# Mutating a minibinder against PTS fructose transporter subunit IIB

The target is PTS fructose transporter subunit IIB.

Target sequence: MKKAKNDLKVVAITSCSVGIAHTYMNATAMENIAKKYDFSIHVEKQGQLGPEDAISSQEFAEADVIILCCGVAPLEPERFECYPDKIVEVEFDGMLKKPQMMEEKLKEKGVLID

Starting binder sequence: SNSIRAIRILIQIIIDIISMIEMIKEFKEFVKEFKHKGGEKGDEEEEEFEEFIEIFPEVFPKLLSKLQKRIKELAELL

Modelled complex:
Amino acid sequence: MKKAKNDLKVVAITSCSVGIAHTYMNATAMENIAKKYDFSIHVEKQGQLGPEDAISSQEFAEADVIILCCGVAPLEPERFECYPDKIVEVEFDGMLKKPQMMEEKLKEKGVLID
Amino acid sequence: SNSIRAIRILIQIIIDIISMIEMIKEFKEFVKEFKHKGGEKGDEEEEEFEEFIEIFPEVFPKLLSKLQKRIKELAELL
Repeated sequence: MKKAKNDLKVVAITSCSVGIAHTYMNATAMENIAKKYDFSIHVEKQGQLGPEDAISSQEFAEADVIILCCGVAPLEPERFECYPDKIVEVEFDGMLKKPQMMEEKLKEKGVLID
Repeated sequence: SNSIRAIRILIQIIIDIISMIEMIKEFKEFVKEFKHKGGEKGDEEEEEFEEFIEIFPEVFPKLLSKLQKRIKELAELL
């Protein structure tokens, strides 16, 4: 049984310059990992029309991990850049090809139970 | 006004359709790359393929549902 630390709260931003489909694919991949390890995740998707499922400043403050899966610089970075120790970067194109990258980085951060 | 809202919703519908087309193109390119490697495929490459084919059908209905919602919104303004 795969588990995360108690009450692990993860937020993520995925951004693309063109369409929104890549952000939906990245969000779904991250949500599937959250189901696999039984932790909470809130994914903000940023496309050409701006953010969907926006994360509040309070949610960034309460989060244990902030995942950046961005093809372009995410909007309103002041919400999260004050928490550099929470930030985990994963490659925008890598989530579909190698979703284990997120798992590996979360394990390195010590928030997953192996 | 309803005209400005209708135009905004139409633009959003067009962008959603373009996103779905790009997703189909990515699927086609991924399948081509997987088949082109042909010969020996390692466990990592098989895992990547299995993950991709599992995610793609999960996302497509979400995008279609979003498109349907925008079409209904446009219809309400007309």

Every structure and effect described here is computed, and nothing comes from binding measurements.

## Step 1: Glutamates 48 and 51 to aspartate, leucine 63 to tyrosine

The binder's Glu48 grazes target Lys97 and Lys98, Glu51 rests on target Pro99, and Leu63 lies against target Ala21 and Tyr24. What happens when both acids shorten and the leucine becomes aromatic?

Predicted binding is reduced, so the starting design remains the parent, the design on which further mutations are made. The variant cannot be placed reliably on the target. Tyrosine may crowd the leucine's spot, but any of the three mutations could be responsible.

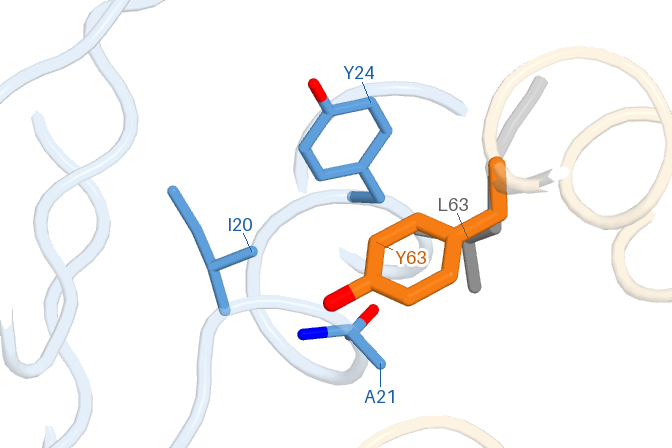
Leucine 63 to tyrosine beside target Ile20, Ala21 and Tyr24, with the old side chain gray, the new one orange and target residues blue. Each close-up shows one of several predicted models, with close polar atoms joined by dashes; the text counts only contacts that most of the models share.

## Step 2: Glutamate 58 to lysine

Glu58, on the binder's second helix, touches target Thr28 and hydrogen bonds to target Asn32. What does reversing its charge do?

Computed binding goes down, and the binder's position becomes uncertain. One possible reason is that lysine cannot accept a hydrogen bond from Asn32 as glutamate can.

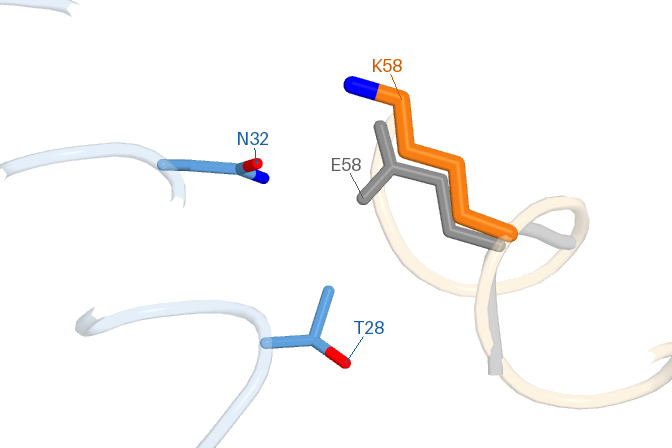
Glutamate 58 to lysine, overlaid on the parent's pose near target Thr28 and Asn32.

## Step 3: Glutamate 26 to aspartate, glutamate 51 to glutamine, isoleucine 55 to lysine

Binder Glu26 meets target His22, Glu51 meets target Pro99, and Ile55 nestles among target Met25, Ala29 and Leu96. How does the design fare with all three replaced?

It is a poorer predicted binder, with no dependable bound structure. Putting a charged lysine among nonpolar side chains is a plausible cost, though that mutation is not tested alone.

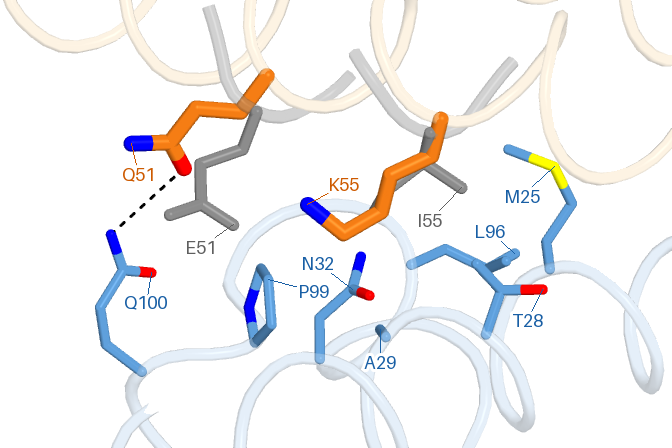
Isoleucine 55 to lysine and glutamate 51 to glutamine, with target residues including Met25, Ala29, Leu96 and Pro99.

## Step 4: Lysine 69 to arginine

Lys69, on the binder's second helix, makes no consistent contact with the target. Does a different positive side chain matter?

The mutation is predicted to be neutral and is not kept. Arginine finds no steady partner either, which probably explains the result.

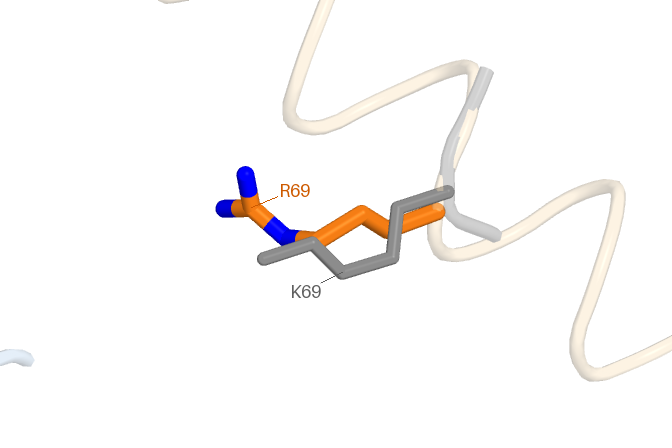
Lysine 69 to arginine, with no target residue near enough to draw.

## Step 5: Glutamate 26 to aspartate, leucine 63 to arginine

What if the binder's acid beside target His22 shortens, while its leucine against target Ala21 and Tyr24 becomes arginine?

The pair comes out behind in the prediction, with a placement too uncertain to read. Both replacements for Leu63 so far are larger and more polar, so the site may prefer leucine, but each comes with other mutations.

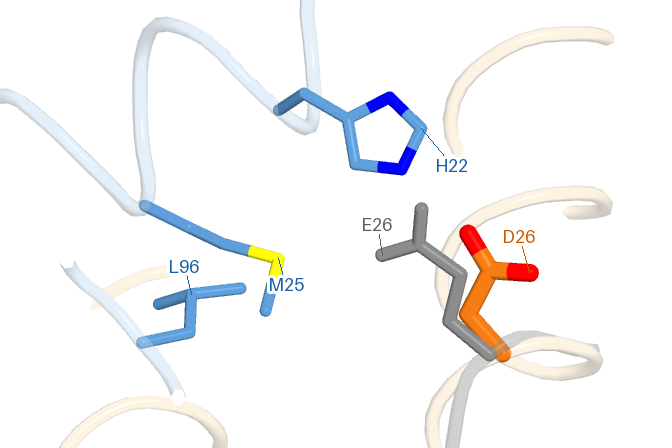
Glutamate 26 to aspartate, overlaid on the parent's pose near target His22, Met25 and Leu96.

## Step 6: Glutamate 47 to lysine, isoleucine 55 to methionine

Binder Glu47 has no regular target partner, while Ile55 contacts target Met25, Ala29 and Leu96. What comes of a charge reversal at the first and a more flexible side chain at the second?

Predicted binding is essentially unchanged, and the parent stays. Met55 keeps target Met25 and Ala29 and trades Leu96 for Thr28, while binder Glu48 gains a hydrogen bond to target Gln100. Methionine seems to supply the nonpolar surface this patch needs.

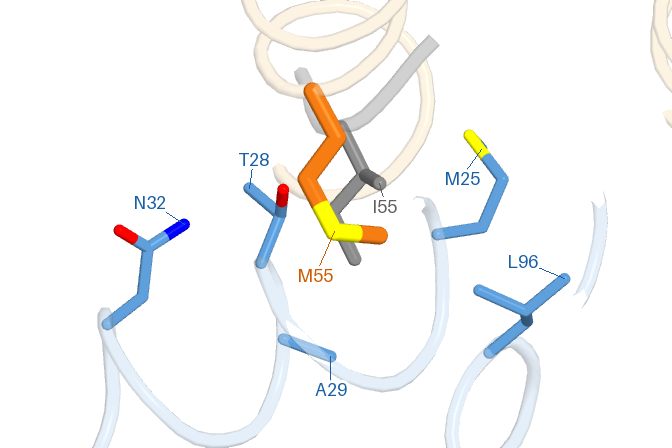
Isoleucine 55 to methionine among target Met25, Thr28, Ala29, Asn32 and Leu96.

## Step 7: Glutamine 12 to asparagine

Gln12, on the binder's first helix, leans on target Leu49. Does shortening it by one carbon make a difference?

Computed binding holds about level, and glutamine is retained. Asparagine still reaches Leu49, so either length apparently serves.

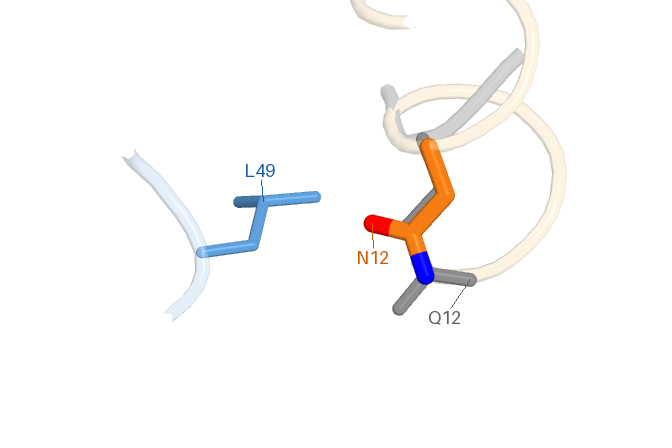
Glutamine 12 to asparagine next to target Leu49.

## Step 8: Arginine 70 to lysine

Binder Arg70 only brushes target Glu52. How does lysine compare?

The two are about even in the prediction, so arginine stays. Lys70 skims target Leu49 instead. Binder Ser19 gains a hydrogen bond to the backbone of target Ala21, and binder Ile15 loses target Leu49. These changes may be minor or may cancel.

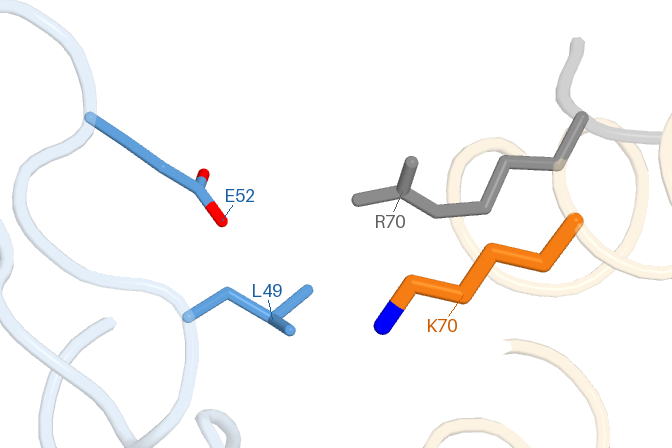
Arginine 70 to lysine with target Leu49 and Glu52.

## Step 9: Lysine 62 to tyrosine

Binder Lys62 lies along target Tyr24, hydrogen bonds to target Thr28 and forms a salt bridge with target Glu31. What does an aromatic ring do here?

The mutation is predicted to be deleterious, and no clear binding mode emerges. Tyrosine lacks the positive charge needed for the salt bridge, a likely part of the cost.

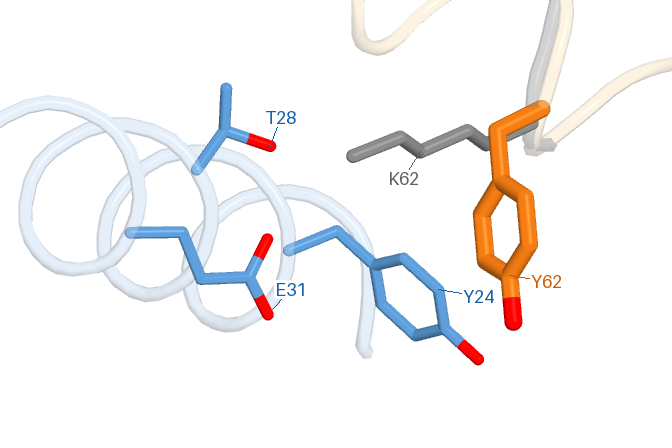
Lysine 62 to tyrosine beside target Tyr24, Thr28 and Glu31.

## Step 10: Glutamate 47 to lysine

Binder Glu47 lacks a steady target contact. What does its charge reversal do alone?

Predicted binding stays about the same, and the starting design is still the parent. Lys47 also has no lasting contact. This suggests that step 6 combines two neutral mutations rather than two opposing ones.

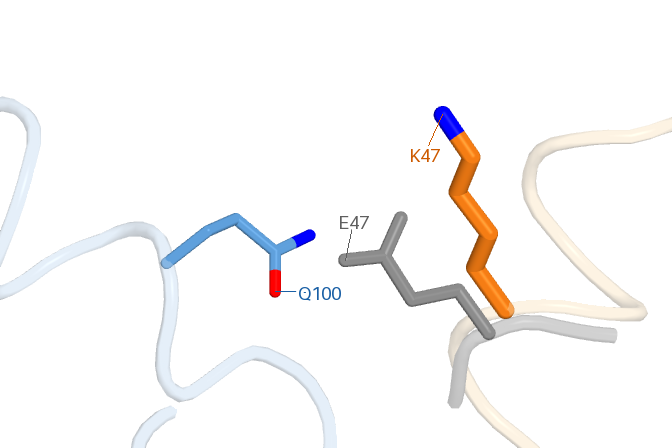
Glutamate 47 to lysine near target Gln100.

## Step 11: Serine 19 to alanine

Ser19, on the binder's first helix, hydrogen bonds to the backbone of target Ile20 and touches target Ala21. What follows from removing its hydroxyl?

Predicted binding is improved, and this variant becomes the parent. Ala19 only lightly touches target Ala21 and His22, but binder Asp16 now hydrogen bonds to the backbone of target Ile20 and Ala21. Binder Ile15 moves from target Leu49 to Val18. Alanine favors helices and may leave room for Asp16 to reach the backbone, so giving up a hydrogen bond need not be a net loss.

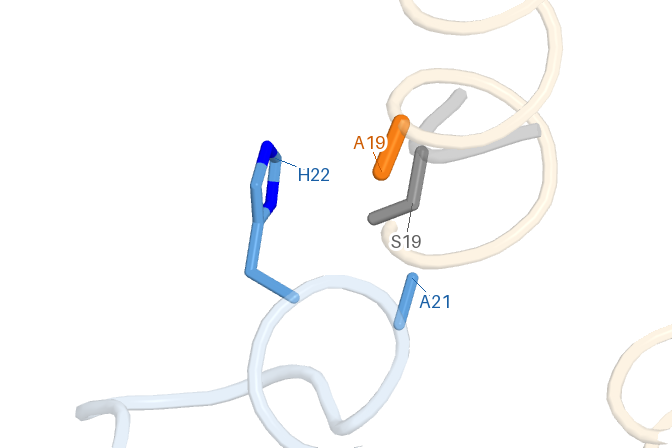
Serine 19 to alanine near target Ala21 and His22, with the old binder overlaid on the new pose.

## Step 12: Glutamate 58 to glutamine

In this parent, binder Glu58 contacts target Thr28. What if it keeps its shape but loses its charge?

Computed binding goes down, and the mutation is dropped. Gln58 still touches Thr28, while binder Asp16 loses its hydrogen bond to target Ala21. The local contacts do not explain the result.

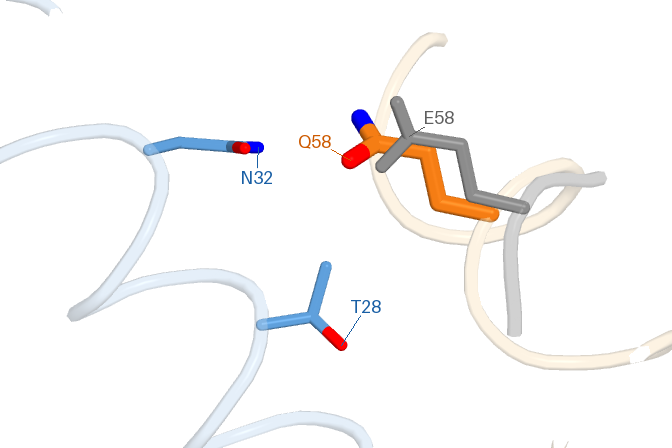
Glutamate 58 to glutamine with target Thr28 and Asn32.

## Step 13: Glutamate 26 to isoleucine

Binder Glu26 has no consistent target contact in the current parent. How does a branched, nonpolar residue fare there?

It comes out behind in the prediction. Ile26 reaches target His22 and Met25, but the binder shifts. Its Ile15 returns from target Val18 to Leu49, its Ala19 and Glu22 meet target Ile20 and Gly19 respectively, and its Asp16 loses both hydrogen bonds to the target backbone. That loss may outweigh the new packing.

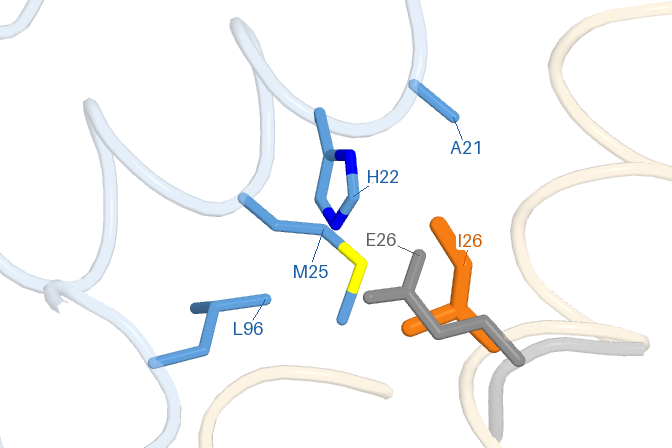
Glutamate 26 to isoleucine near target Ala21, His22, Met25 and Leu96, with the old binder overlaid on the new pose.

## Step 14: Isoleucines 9 and 15 to valine, glutamate 48 to tyrosine

Binder Ile9 grazes target Leu49, Ile15 sits on target Val18, and Glu48 lies against target Lys97. What results from trimming both isoleucines and giving position 48 a ring?

Predicted binding is greatly reduced, and the binder has no trustworthy placement. Lost packing at position 15 or excess bulk at 48 could contribute, but the effects cannot be separated.

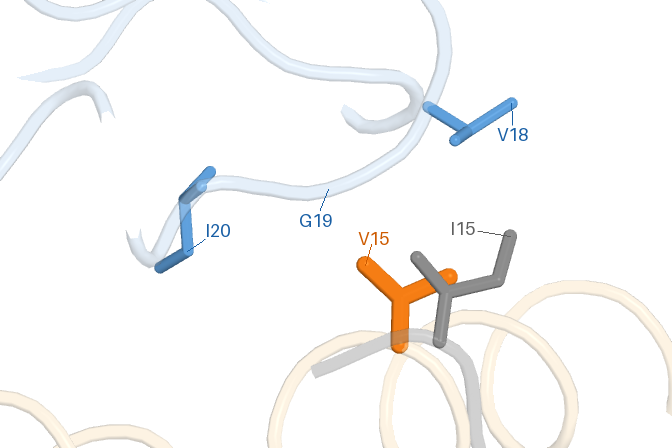
Isoleucine 15 to valine, overlaid on the parent's pose by target Val18, Gly19 and Ile20.

## Step 15: Aspartate 16 to phenylalanine

Binder Asp16 touches target Gly19 and hydrogen bonds to the backbone of target Ile20 and Ala21. What happens with a large hydrophobic ring in its place?

The variant is a better predicted binder and becomes the parent. The binder repositions, with Phe16 against target Ile20 and Leu49. Binder Ile15 leaves target Val18 for Ile20, Gln48 and Leu49, while binder Met23 loses target Ala21 and His22. Covering the target's nonpolar loop residues probably more than repays the lost hydrogen bonds.

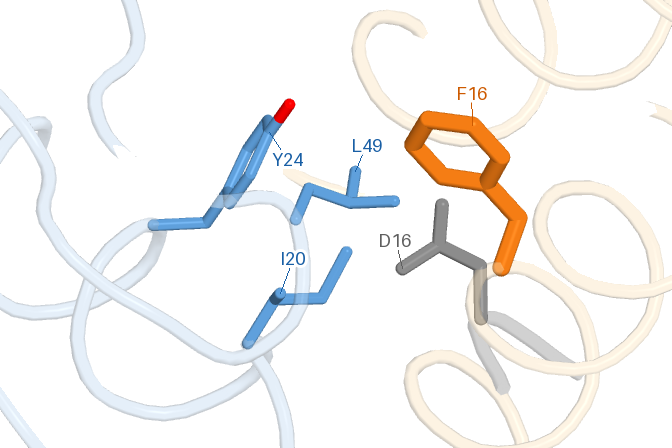
Aspartate 16 to phenylalanine near target Ile20, Tyr24 and Leu49, with the old binder overlaid on the new pose.

## Step 16: Phenylalanine 16 to valine, glutamate 26 to leucine, lysine 66 to tyrosine

Binder Phe16 covers target Ile20 and Leu49, and Glu26 touches and hydrogen bonds to target His22. Binder Lys66 rests on target Tyr24 and forms a salt bridge with target Glu52. What does replacing all three do?

The combination is predicted to be deleterious and is discarded. Val16 hardly reaches target Ile20 and Leu49, Leu26 only skims target His22 and Met25, and Tyr66 exchanges the lysine's partners for target Leu49. Thinner packing and lost polar contacts are both plausible causes.

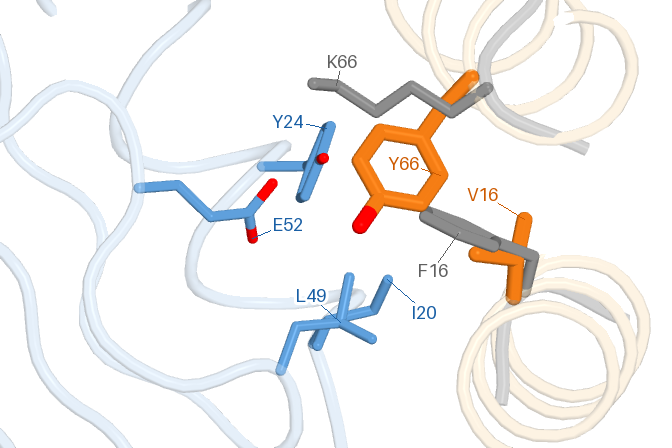
Lysine 66 to tyrosine and phenylalanine 16 to valine, with target Ile20, Tyr24, Leu49 and Glu52.

## Step 17: Glutamate 48 to asparagine, glutamate 58 to glutamine

Binder Glu48 now hydrogen bonds to target Gln100, while Glu58 touches target Thr28 and hydrogen bonds to target Asn32. How do neutral amides compare with these acids?

Computed binding goes up, and both mutations are carried forward. Asn48 keeps the bond to Gln100 and adds one to the backbone of target Lys97, while Gln58 preserves the glutamate's contacts. The added bond is a tempting explanation, given step 12, but the parent has changed since then, so neither mutation can take sole credit.

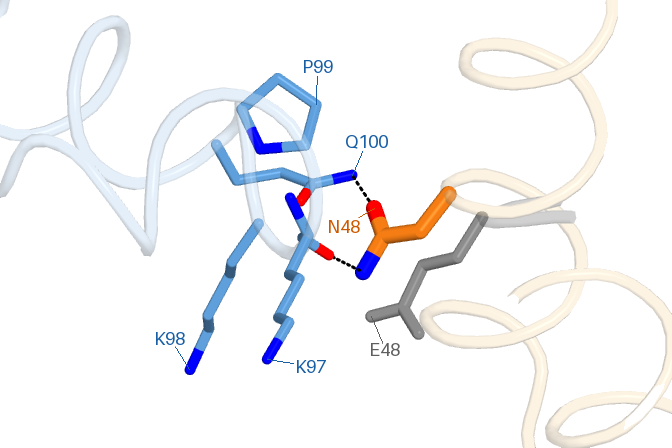
Glutamate 48 to asparagine beside target Lys97, Lys98, Pro99 and Gln100.

## Step 18: Glutamate 26 to isoleucine, proline 57 to asparagine, valine 59 to threonine

Binder Glu26 contacts target His22 and Met25, hydrogen bonding to the histidine. Binder Pro57 has no steady partner, and Val59 sits against target Tyr24, Met25 and Thr28. What do these three mutations do together?

They come out ahead in the prediction and are kept. Ile26 lies against target His22 and Met25, Thr59 retains target Tyr24 and Met25 while hydrogen bonding to Thr28, and Asn57 stays out of the interface. Binder Glu22, Glu51 and Phe52 gain contacts with target Ala21, Pro99 and Met25, respectively.

Threonine's hydroxyl may help, and removing proline may relax the second helix. Unlike in step 13, Ile26 also has no Asp16 hydrogen bonds to disturb. The individual contributions remain unknown.

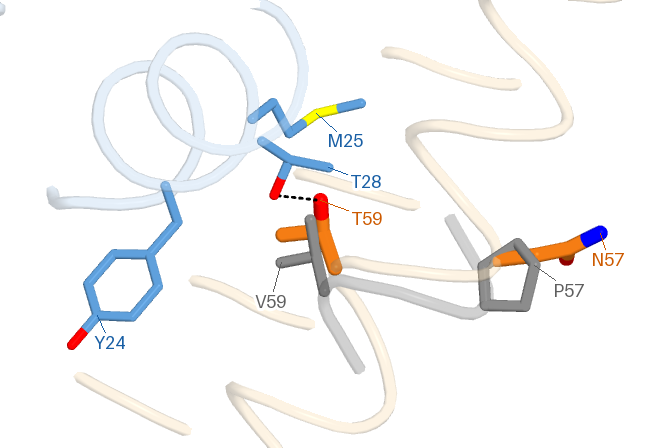
Valine 59 to threonine and proline 57 to asparagine, with target Tyr24, Met25 and Thr28.

## The final design and what the target favors

The step 18 design is the best overall and a far better predicted binder than the start, with a confidently modelled interface. Its new residues are Phe16, Ala19, Ile26, Asn48, Asn57, Gln58 and Thr59.

Final binder sequence: SNSIRAIRILIQIIIFIIAMIEMIKIFKEFVKEFKHKGGEKGDEEEENFEEFIEIFNQTFPKLLSKLQKRIKELAELL

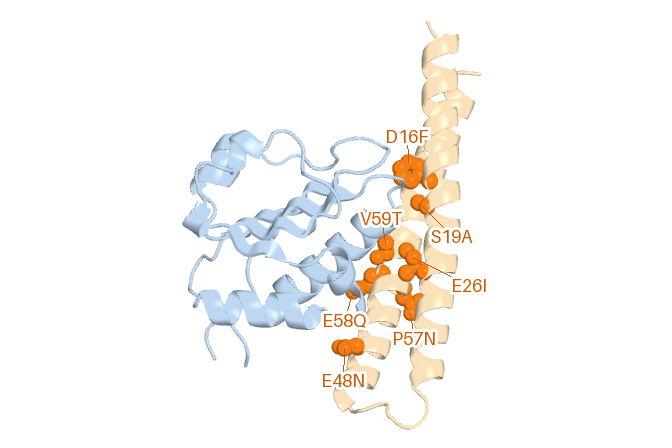
The final complex, with the target pale blue, the binder pale orange and side chains that differ from the start as orange spheres.

On the binder's first helix, the predictions favor a large hydrophobic residue at 16, joining Ile15 over target Ile20 and Leu49, and a small one at 19 beside target Ala21. Phe16 and Ala19 have the clearest support, since each improves predicted binding as a single mutation.

On the second helix, they favor nonpolar residues at 55, against target Met25 and Ala29, and at 63, against target Tyr24. Polar contacts surround these: binder Lys62 pairs with target Glu31, Thr59 with target Thr28, Gln58 with target Asn32, and Asn48 with target Gln100 and the Lys97 backbone. Apart from Lys62, these preferences rest largely on combined mutations.

The predictions argue against tyrosine at binder position 62 and lysine at 58. More tentatively, they discourage positive charge at 55 or 63, tyrosine at 48, 63 or 66, and valine at 15 or 16. Ile26 and Gln58 call for care, since each reduces predicted binding alone in an earlier parent and is favored only as part of a later combination.